The target is an HPt domain-containing protein from Bacteroidota, possibly a single domain of it.

Target sequence: MEHYKHINVELLNEVVDGSKELIRDLAEMFFNQAPIFSLQLDELNSKKDFVALGKLAHKIKGSVSTLGMDKIASKMKELETIAKQGLDQEKYPELIQYFKTTSKDAMVELNDLLKRL

Starting nanobody (VHH), numbered sequentially along the chain: QVQLVESGGGLVQAGGSLRLSCAASGYTLDDFLVGWFRQAPGKEREGVAAMLLIMDFTLYADSVKGRFTISRDKGKNTVYLQMDSLKPEDTATYYCAAIDLGGGRGGWSHWGQGTQVTVSS

Co-folded model of the target and the binder:
């Protein structure tokens, strides 16, 4: 069993019901979307559009949850909650940076997982 | 809790089409991964198609790619499985299921009662 820092393989296998094809499809979705999410998070924070920032965090949370990325999902839940209320704005850059950095690390792990399929 | 009700099953000739519906009540499906599964007599249940509703992202088993299409009607809180070019091996009970992505508990925890699809040769 592979031990990853950012991917809960047990949860991911449950989501895809052991289907290697579905794991690949979910991984491709994330490879394509993570860089876009990163740019959008920066843009919405810079515009101070915090309602939209919270909605984007919600979308990211849902997306990474299917891949068993529990820590990223937790941080995006935090961002969603505070951004929708306009609270703790000083935390937004660090939560966004966490996503940007950690999503890249998660993509490396996901790529490794795909090679072992 | 979300409740899922399938409909649209029936008997159809090989090469024909059916559209299955999965209507949800209790919650909107936007925070869910919704999937279609099937189980033929004597076989294990298998995933057929799924949709990550917040992204409108679709997933298909290889055996149905190009023949089946999952879609949704946001206004009716309903997910569909359009099944074209049906084959006798598609005969099964089809189930709608969902994962609550916001609920913190993994896995397919919400299941409908199933609808029968029979494809005659």
């Amino acid at each position: 069993m592979e031990h990853y820092k950012h991917i809960n393989v047990e949860l991911l296998n449950e989501v895809v019901d052991g289907s290697k094809e579905l794991i690949r499809d979910l991984a491709e979705m994330f490879f394509n979307q993570a860089p876009i999410f990163s740019l959008q998070l920066d843009e919405l924070n810079s515009k101070k559009d915090f309602v939209a920032l919270g909605k984007l965090a919600h979308k990211i949370k849902g997306s990474v949850s299917t891949l068993g990325m529990d820590k990223i999902a937790s941080k995006m839940k935090e961002l969603e909650t505070i951004a929708k209320q306009g609270l703790d704005q000083e935390k937004y850059p660090e939560l966004i940076q966490y996503f940007k950095t950690t999503s890249k690390d998660a993509m490396v792990e996901l790529n490794d997982l795909l090679k072992r399929l | 809790q979300v409740q899922l009700v399938e409909s649209g099953g029936g008997l159809v000739q090989a090469g024909g089409s059916l559209r299955l519906s999965c209507a949800a009540s209790g919650y909107t499906l936007d925070d869910f991964l919704v999937g279609w599964f099937r189980q033929a007599p004597g076989k294990e249940r298998e995933g057929v198609a799924a949709m990550l509703l917040i992204m409108d992202f679709t997933l298909y088993a290889d055996s149905v790619k190009g023949r089946f299409t999952i879609s949704r009607d946001k206004g009716k809180n309903t997910v569909y499985l359009q099944m074209d070019s049906l084959k006798p091996e598609d005969t099964a009970t089809y189930y709608c299921a969902a994962i609550d992505l916001g609920g913190g508990r993994g896995g397919w925890s919400h299941w409908g009662q199933g609808t029968q699809v029979t494809v005659s040769s």

All structures and binding outcomes described here are computed predictions, not measurements.

The first mutant combines Ile54Ser, Phe57Arg and Leu101Phe, and its predicted binding is far weaker than that of the starting nanobody. Originally, Ile54 in CDR2 lies against target Lys59, Phe57 covers target Asp25, Leu26 and Met29, and Leu101 in CDR3 rests on target Gly62 and Thr66. The mutant cannot be placed reliably on the target. Lost hydrophobic contact is a plausible cause, but the replacements cannot be judged separately.

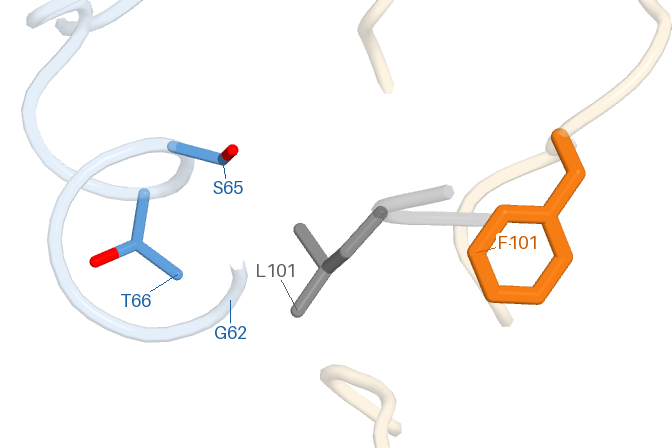
Leu101Phe laid onto the earlier design's pose near target Gly62, Ser65 and Thr66, with the old side chain gray, the new one orange and target residues blue. Each close-up shows one of several predicted models, with close polar atoms joined by dashes; the description keeps to bonds found in a majority of the models.

With Leu33Gln, Phe57Asn and Gly107Arg, predicted affinity is much lower than at the start. Binder Leu33 and Gly107 originally only graze target Val15 and Glu14, respectively, whereas Phe57 lies across a target helix. No dependable binding mode emerges, perhaps because a small, polar asparagine cannot stand in for the ring.

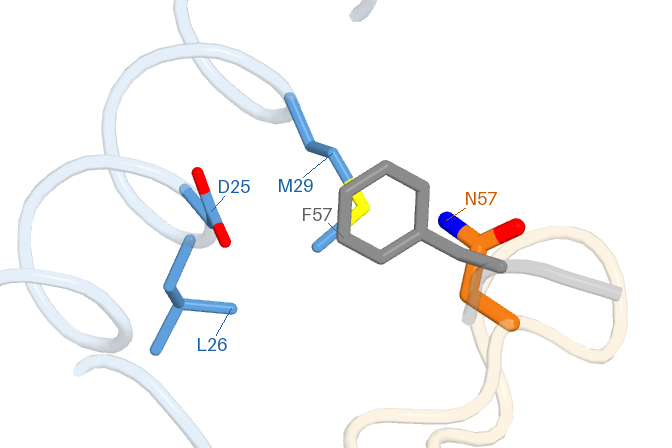
Phe57Asn beside target Asp25, Leu26 and Met29.

The mutant carrying Asp31Asn, Leu101Gln and Gly107Asn is far inferior to the start by the score. It alters binder Asp31, which hydrogen-bonds to target His58, and puts an amide where leucine meets target Gly62 and Thr66. Either change could be costly, but the new contacts are too uncertain to tell.

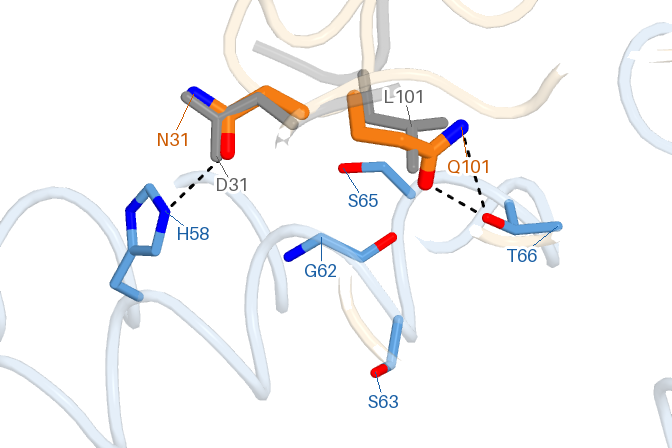
Leu101Gln and Asp31Asn with target His58, Gly62 and Thr66.

Pairing Leu52Gln with Gly106Tyr is predicted to be very harmful to the starting design. Before replacement, Leu52 contacts target Thr66 and Gly106 brushes target Leu11 and Glu14. The mutant has no well-defined placement; burying a polar group or losing glycine's flexibility could be responsible.

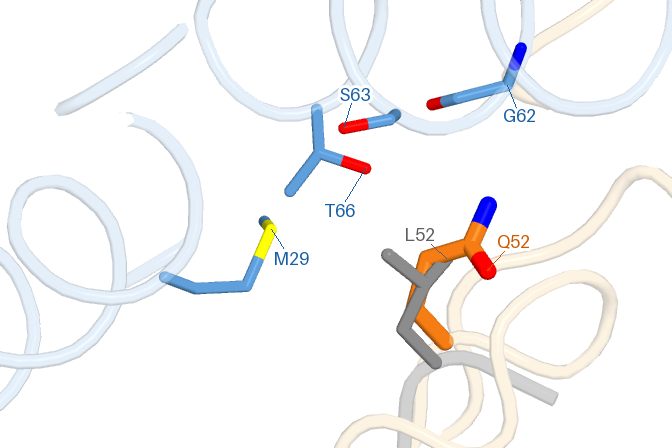
Leu52Gln among target Met29, Gly62, Ser63 and Thr66.

Leu33Ile, Gly102Asp and Gly107Arg together give stronger predicted binding than the start. Ile33 settles against target Val15, which leucine hardly reaches, Asp102 makes slight new contact with target Lys61, and Arg107 lies along target Glu14. Binder Trp108 trades its hydrogen bond to the target Val15 backbone for packing and a backbone hydrogen bond with Glu14, while binder Leu59 loses target Asp25. Closer fit and complementary charges may both contribute. All three replacements are carried forward in the best design so far.

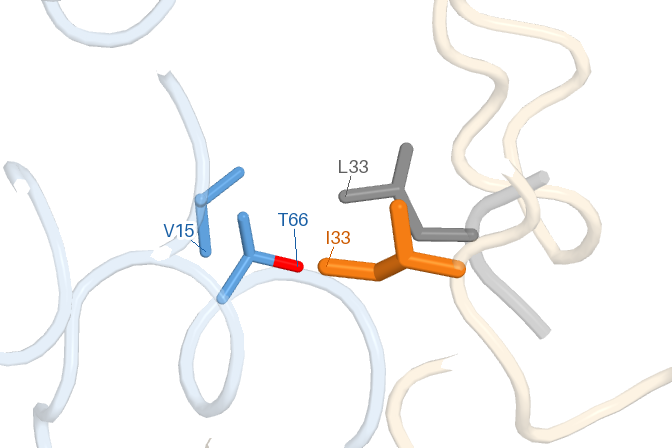
Leu33Ile next to target Val15 and Thr66.

Asp31His alone is predicted to be harmless, leaving the mutant about level with the best design so far. In place of aspartate's hydrogen bond to target His58, histidine bonds to the backbone of target His58 and Gly62 and lies against both residues and Lys61. The broader contact brings no evident gain, and the replacement is not kept.

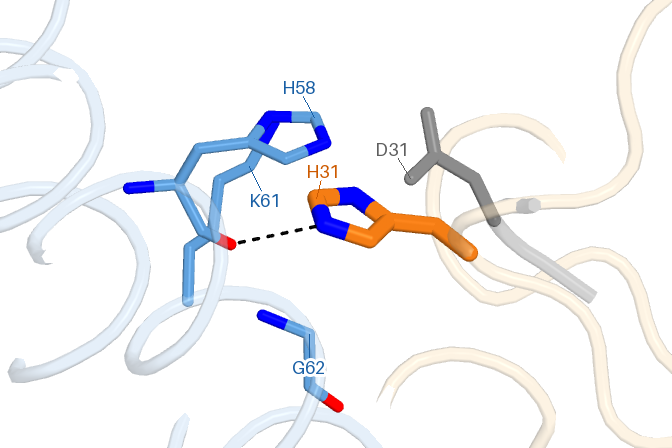
Asp31His with target His58, Lys61 and Gly62.

Ile54His makes predicted affinity much lower. Histidine retains isoleucine's contacts with target Lys59 and Gly62 and adds hydrogen bonds to target Ser63, but neighboring binder Met55 loses contact with target Phe37. The new bonds probably do not repay the burial of a polar ring and the disturbed hydrophobic packing. Ile54 stays.

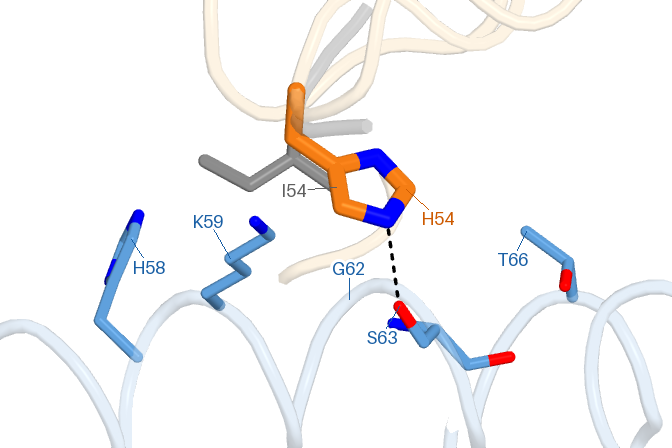
Ile54His near target Lys59, Gly62 and Ser63.

A mutant with Ile54Val, Phe57Gly and Asp102Gly is far inferior by the score to the best design so far. It shortens the side chain on target Lys59 and Gly62, removes the ring over target Asp25, Leu26 and Met29, and deletes the charge near target Lys61. No trustworthy complex results, plausibly because so much contact surface is gone.

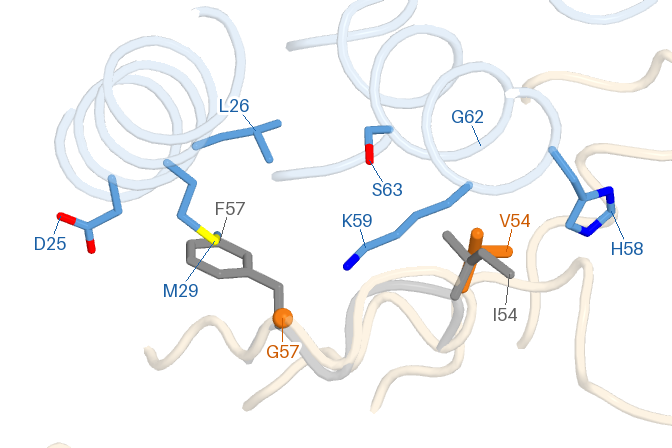
Ile54Val and Phe57Gly with target Leu26, Met29, Lys59 and Gly62.

When Asp31His is joined by Gly106Lys, predicted affinity is higher. His31 again engages target His58, Lys61 and Gly62, and binder Asp30 gains a hydrogen bond to that same His58. Where glycine only skims the surface, Lys106 rests on target Leu11 and forms a salt bridge with target Asp70. Since Asp31His alone makes little difference, the gain appears to need the lysine, whose long chain and positive tip suit these partners. Both replacements enter the best design so far.

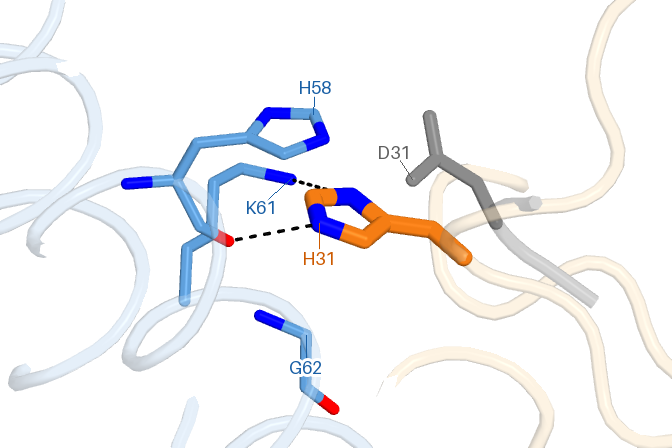
Asp31His facing target His58, Lys61 and Gly62.

Ile33Glu with Leu101Ile is predicted to be severely harmful. In the best design so far, Ile33 meets target Val15 and Leu101 meets target Ser65 and Thr66, whereas the mutant's placement is unresolved. A carboxylate beside a hydrophobic valine is a likely liability, although altered branching at binder position 101 may also matter.

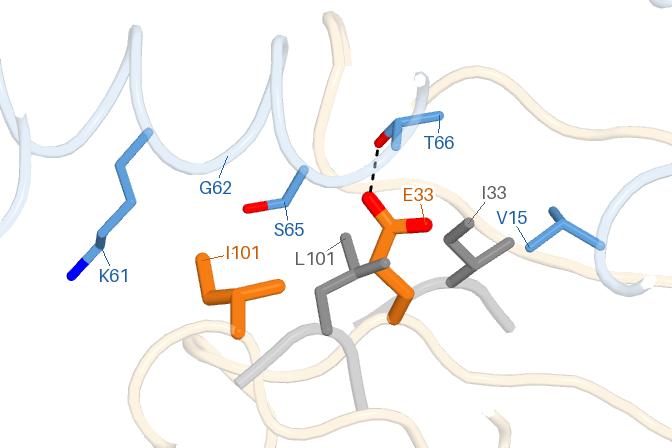
Leu101Ile and Ile33Glu with target Val15, Ser65 and Thr66.

For Ile33Leu plus Leu59Trp, predicted binding is weaker. Leu33 fails to hold the contact with target Val15. Trp59 keeps target Leu22 and reaches Ser19, Glu21 and Asp25, but gives up Leu26. Binder Asp30 and His31 also lose their hydrogen bonds to target His58. Exchanging hydrophobic partners for a more polar surface may explain the decline, and neither replacement is kept.

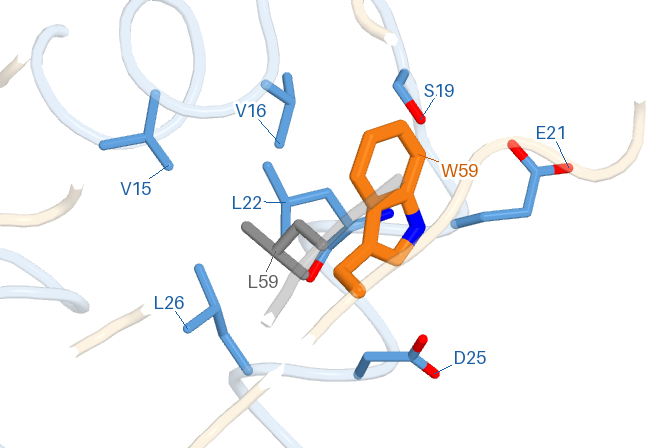
Leu59Trp beside target Ser19, Glu21, Leu22, Asp25 and Leu26.

His31Asp and Arg107Gly restore two starting residues, and the mutant is inferior by the score. Asp31 hydrogen-bonds to target His58 without histidine's wider packing. Gly107 forfeits arginine's salt bridge to target Glu10 and its close contact with Glu14, while binder Trp108 loses its backbone hydrogen bond to that Glu14. Given the earlier neutral result for Asp31His, losing arginine from this acidic patch may matter more, though that is not isolated.

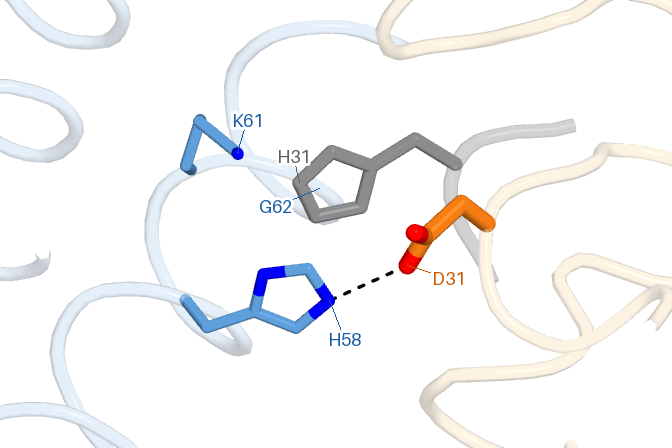
His31Asp near target His58, Lys61 and Gly62.

Combining Leu59Pro, Ile99Phe and Arg107Pro gives much weaker predicted binding than the best design so far. Pro59 exchanges target Leu26 for Asp25, and Phe99 contacts target Val15 as isoleucine does. Pro107 touches target Leu11, Glu14 and Val15 but cannot form the salt bridge to Glu10. Binder Asp30 and His31 also disengage from target His58, suggesting that the rigid prolines or the larger ring shift how the nanobody sits.

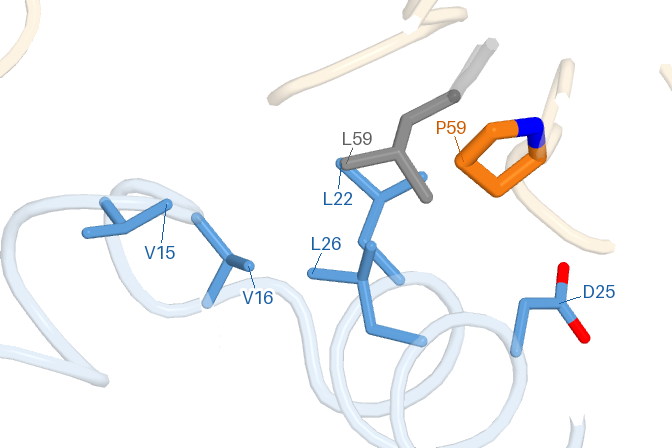
Leu59Pro with target Leu22, Asp25 and Leu26.

The single replacement Leu52Ile is predicted to be helpful. Leucine here touches target Leu26, Met29 and Thr66, while isoleucine retains only Met29 and Thr66, so the contacts do not explain the gain. Branching closer to the backbone may fit the site better. Ile52 joins the best design so far.

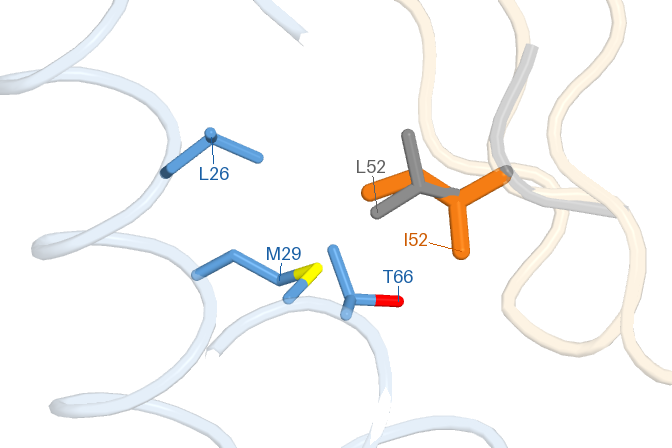
Leu52Ile among target Leu26, Met29 and Thr66.

With Ile33Val, Phe57Tyr and Arg107His, predicted affinity is far lower. The shorter Val33 scarcely reaches target Val15. Tyr57 stays on target Leu26 and Met29 but swaps packing against Asp25 for a hydrogen bond to its backbone. His107 still meets target Glu14, though histidine is mostly uncharged, and binder His31 loses its hydrogen bond to target Gly62. Several losses may add up, and the mutant is set aside.

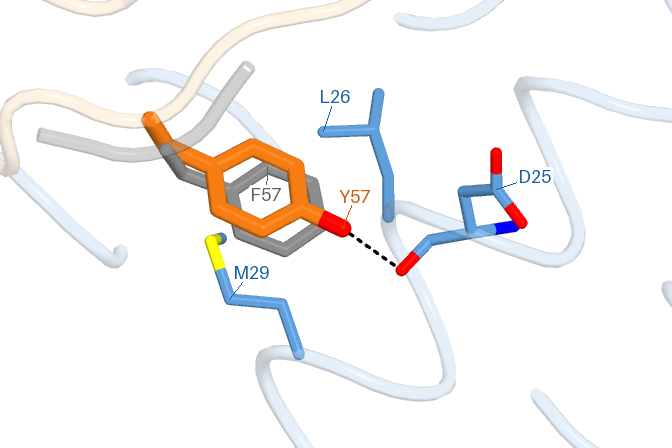
Phe57Tyr beside target Asp25, Leu26 and Met29.

Phe57Tyr by itself is inferior by the score to the best design so far. Tyrosine hydrogen-bonds to the target Asp25 backbone and keeps Met29, but lacks phenylalanine's packing against Asp25 and Leu26. Binder Met55 also loses target Met29. The hydroxyl may draw the ring out of its hydrophobic seat. This drop is smaller than the preceding one, suggesting that Ile33Val, Arg107His or both carry a further cost.

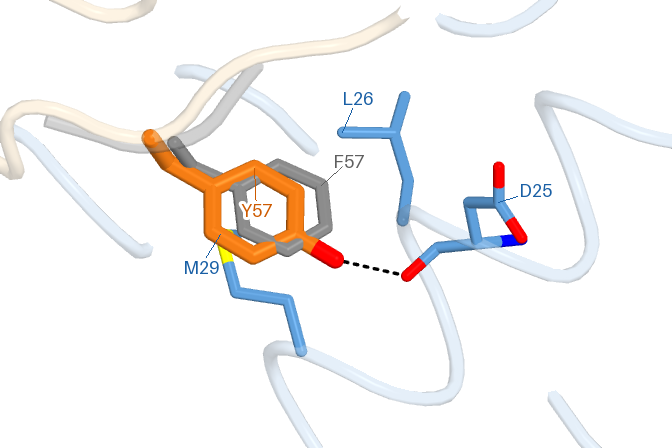
Phe57Tyr with target Asp25, Leu26 and Met29.

The best design overall carries Asp31His, Leu33Ile, Leu52Ile, Gly102Asp, Gly106Lys and Gly107Arg. Its predicted binding is far stronger than that of the start, and its interface is modelled with confidence.

Final sequence: QVQLVESGGGLVQAGGSLRLSCAASGYTLDHFIVGWFRQAPGKEREGVAAMILIMDFTLYADSVKGRFTISRDKGKNTVYLQMDSLKPEDTATYYCAAIDLDGGRKRWSHWGQGTQVTVSS

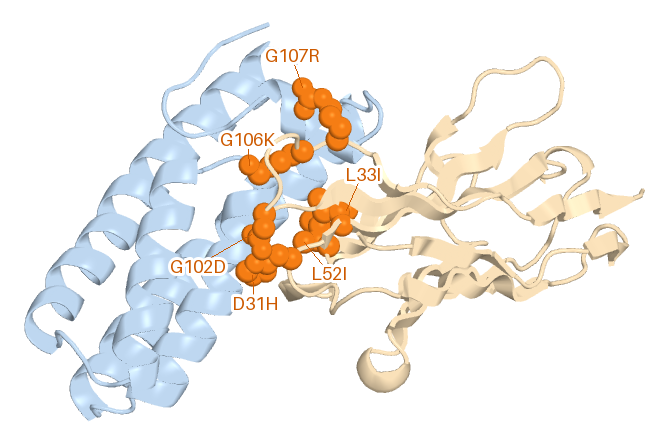
The whole final complex, with the target pale blue, the binder pale orange and side chains that differ from the start as orange spheres.

The predictions favor a closely fitted hydrophobic center against this target's helices. Binder Phe57 covers target Leu26 and Met29, supported by Ile52 on target Met29 and Thr66 and by Leu59 on target Leu22 and Leu26. Binder Ile54 lies on target Lys59 and Gly62, beside Met55, which reaches target Phe37. Binder Ile33 and Ile99 meet target Val15, and Leu101 meets target Ser65 and Thr66.

Around this center, the predictions favor complementary charges: binder Lys106 with target Asp70, Arg107 beside target Glu14, and Asp102 with target Lys61. Hydrogen bonds link binder Trp108 to target Glu14, and binder Asp30 and His31 to target His58, although histidine at position 31 brings no clear gain alone.

The clearest replacements to avoid are histidine at binder position 54 and tyrosine at 57, which add hydrogen bonds at the expense of packing and lower predicted affinity. Less directly, the combined mutants argue against polar side chains at 33, 52 and 101, shrinking 33, 54 or 57, tryptophan or proline at 59, and removing the positive charge at 107.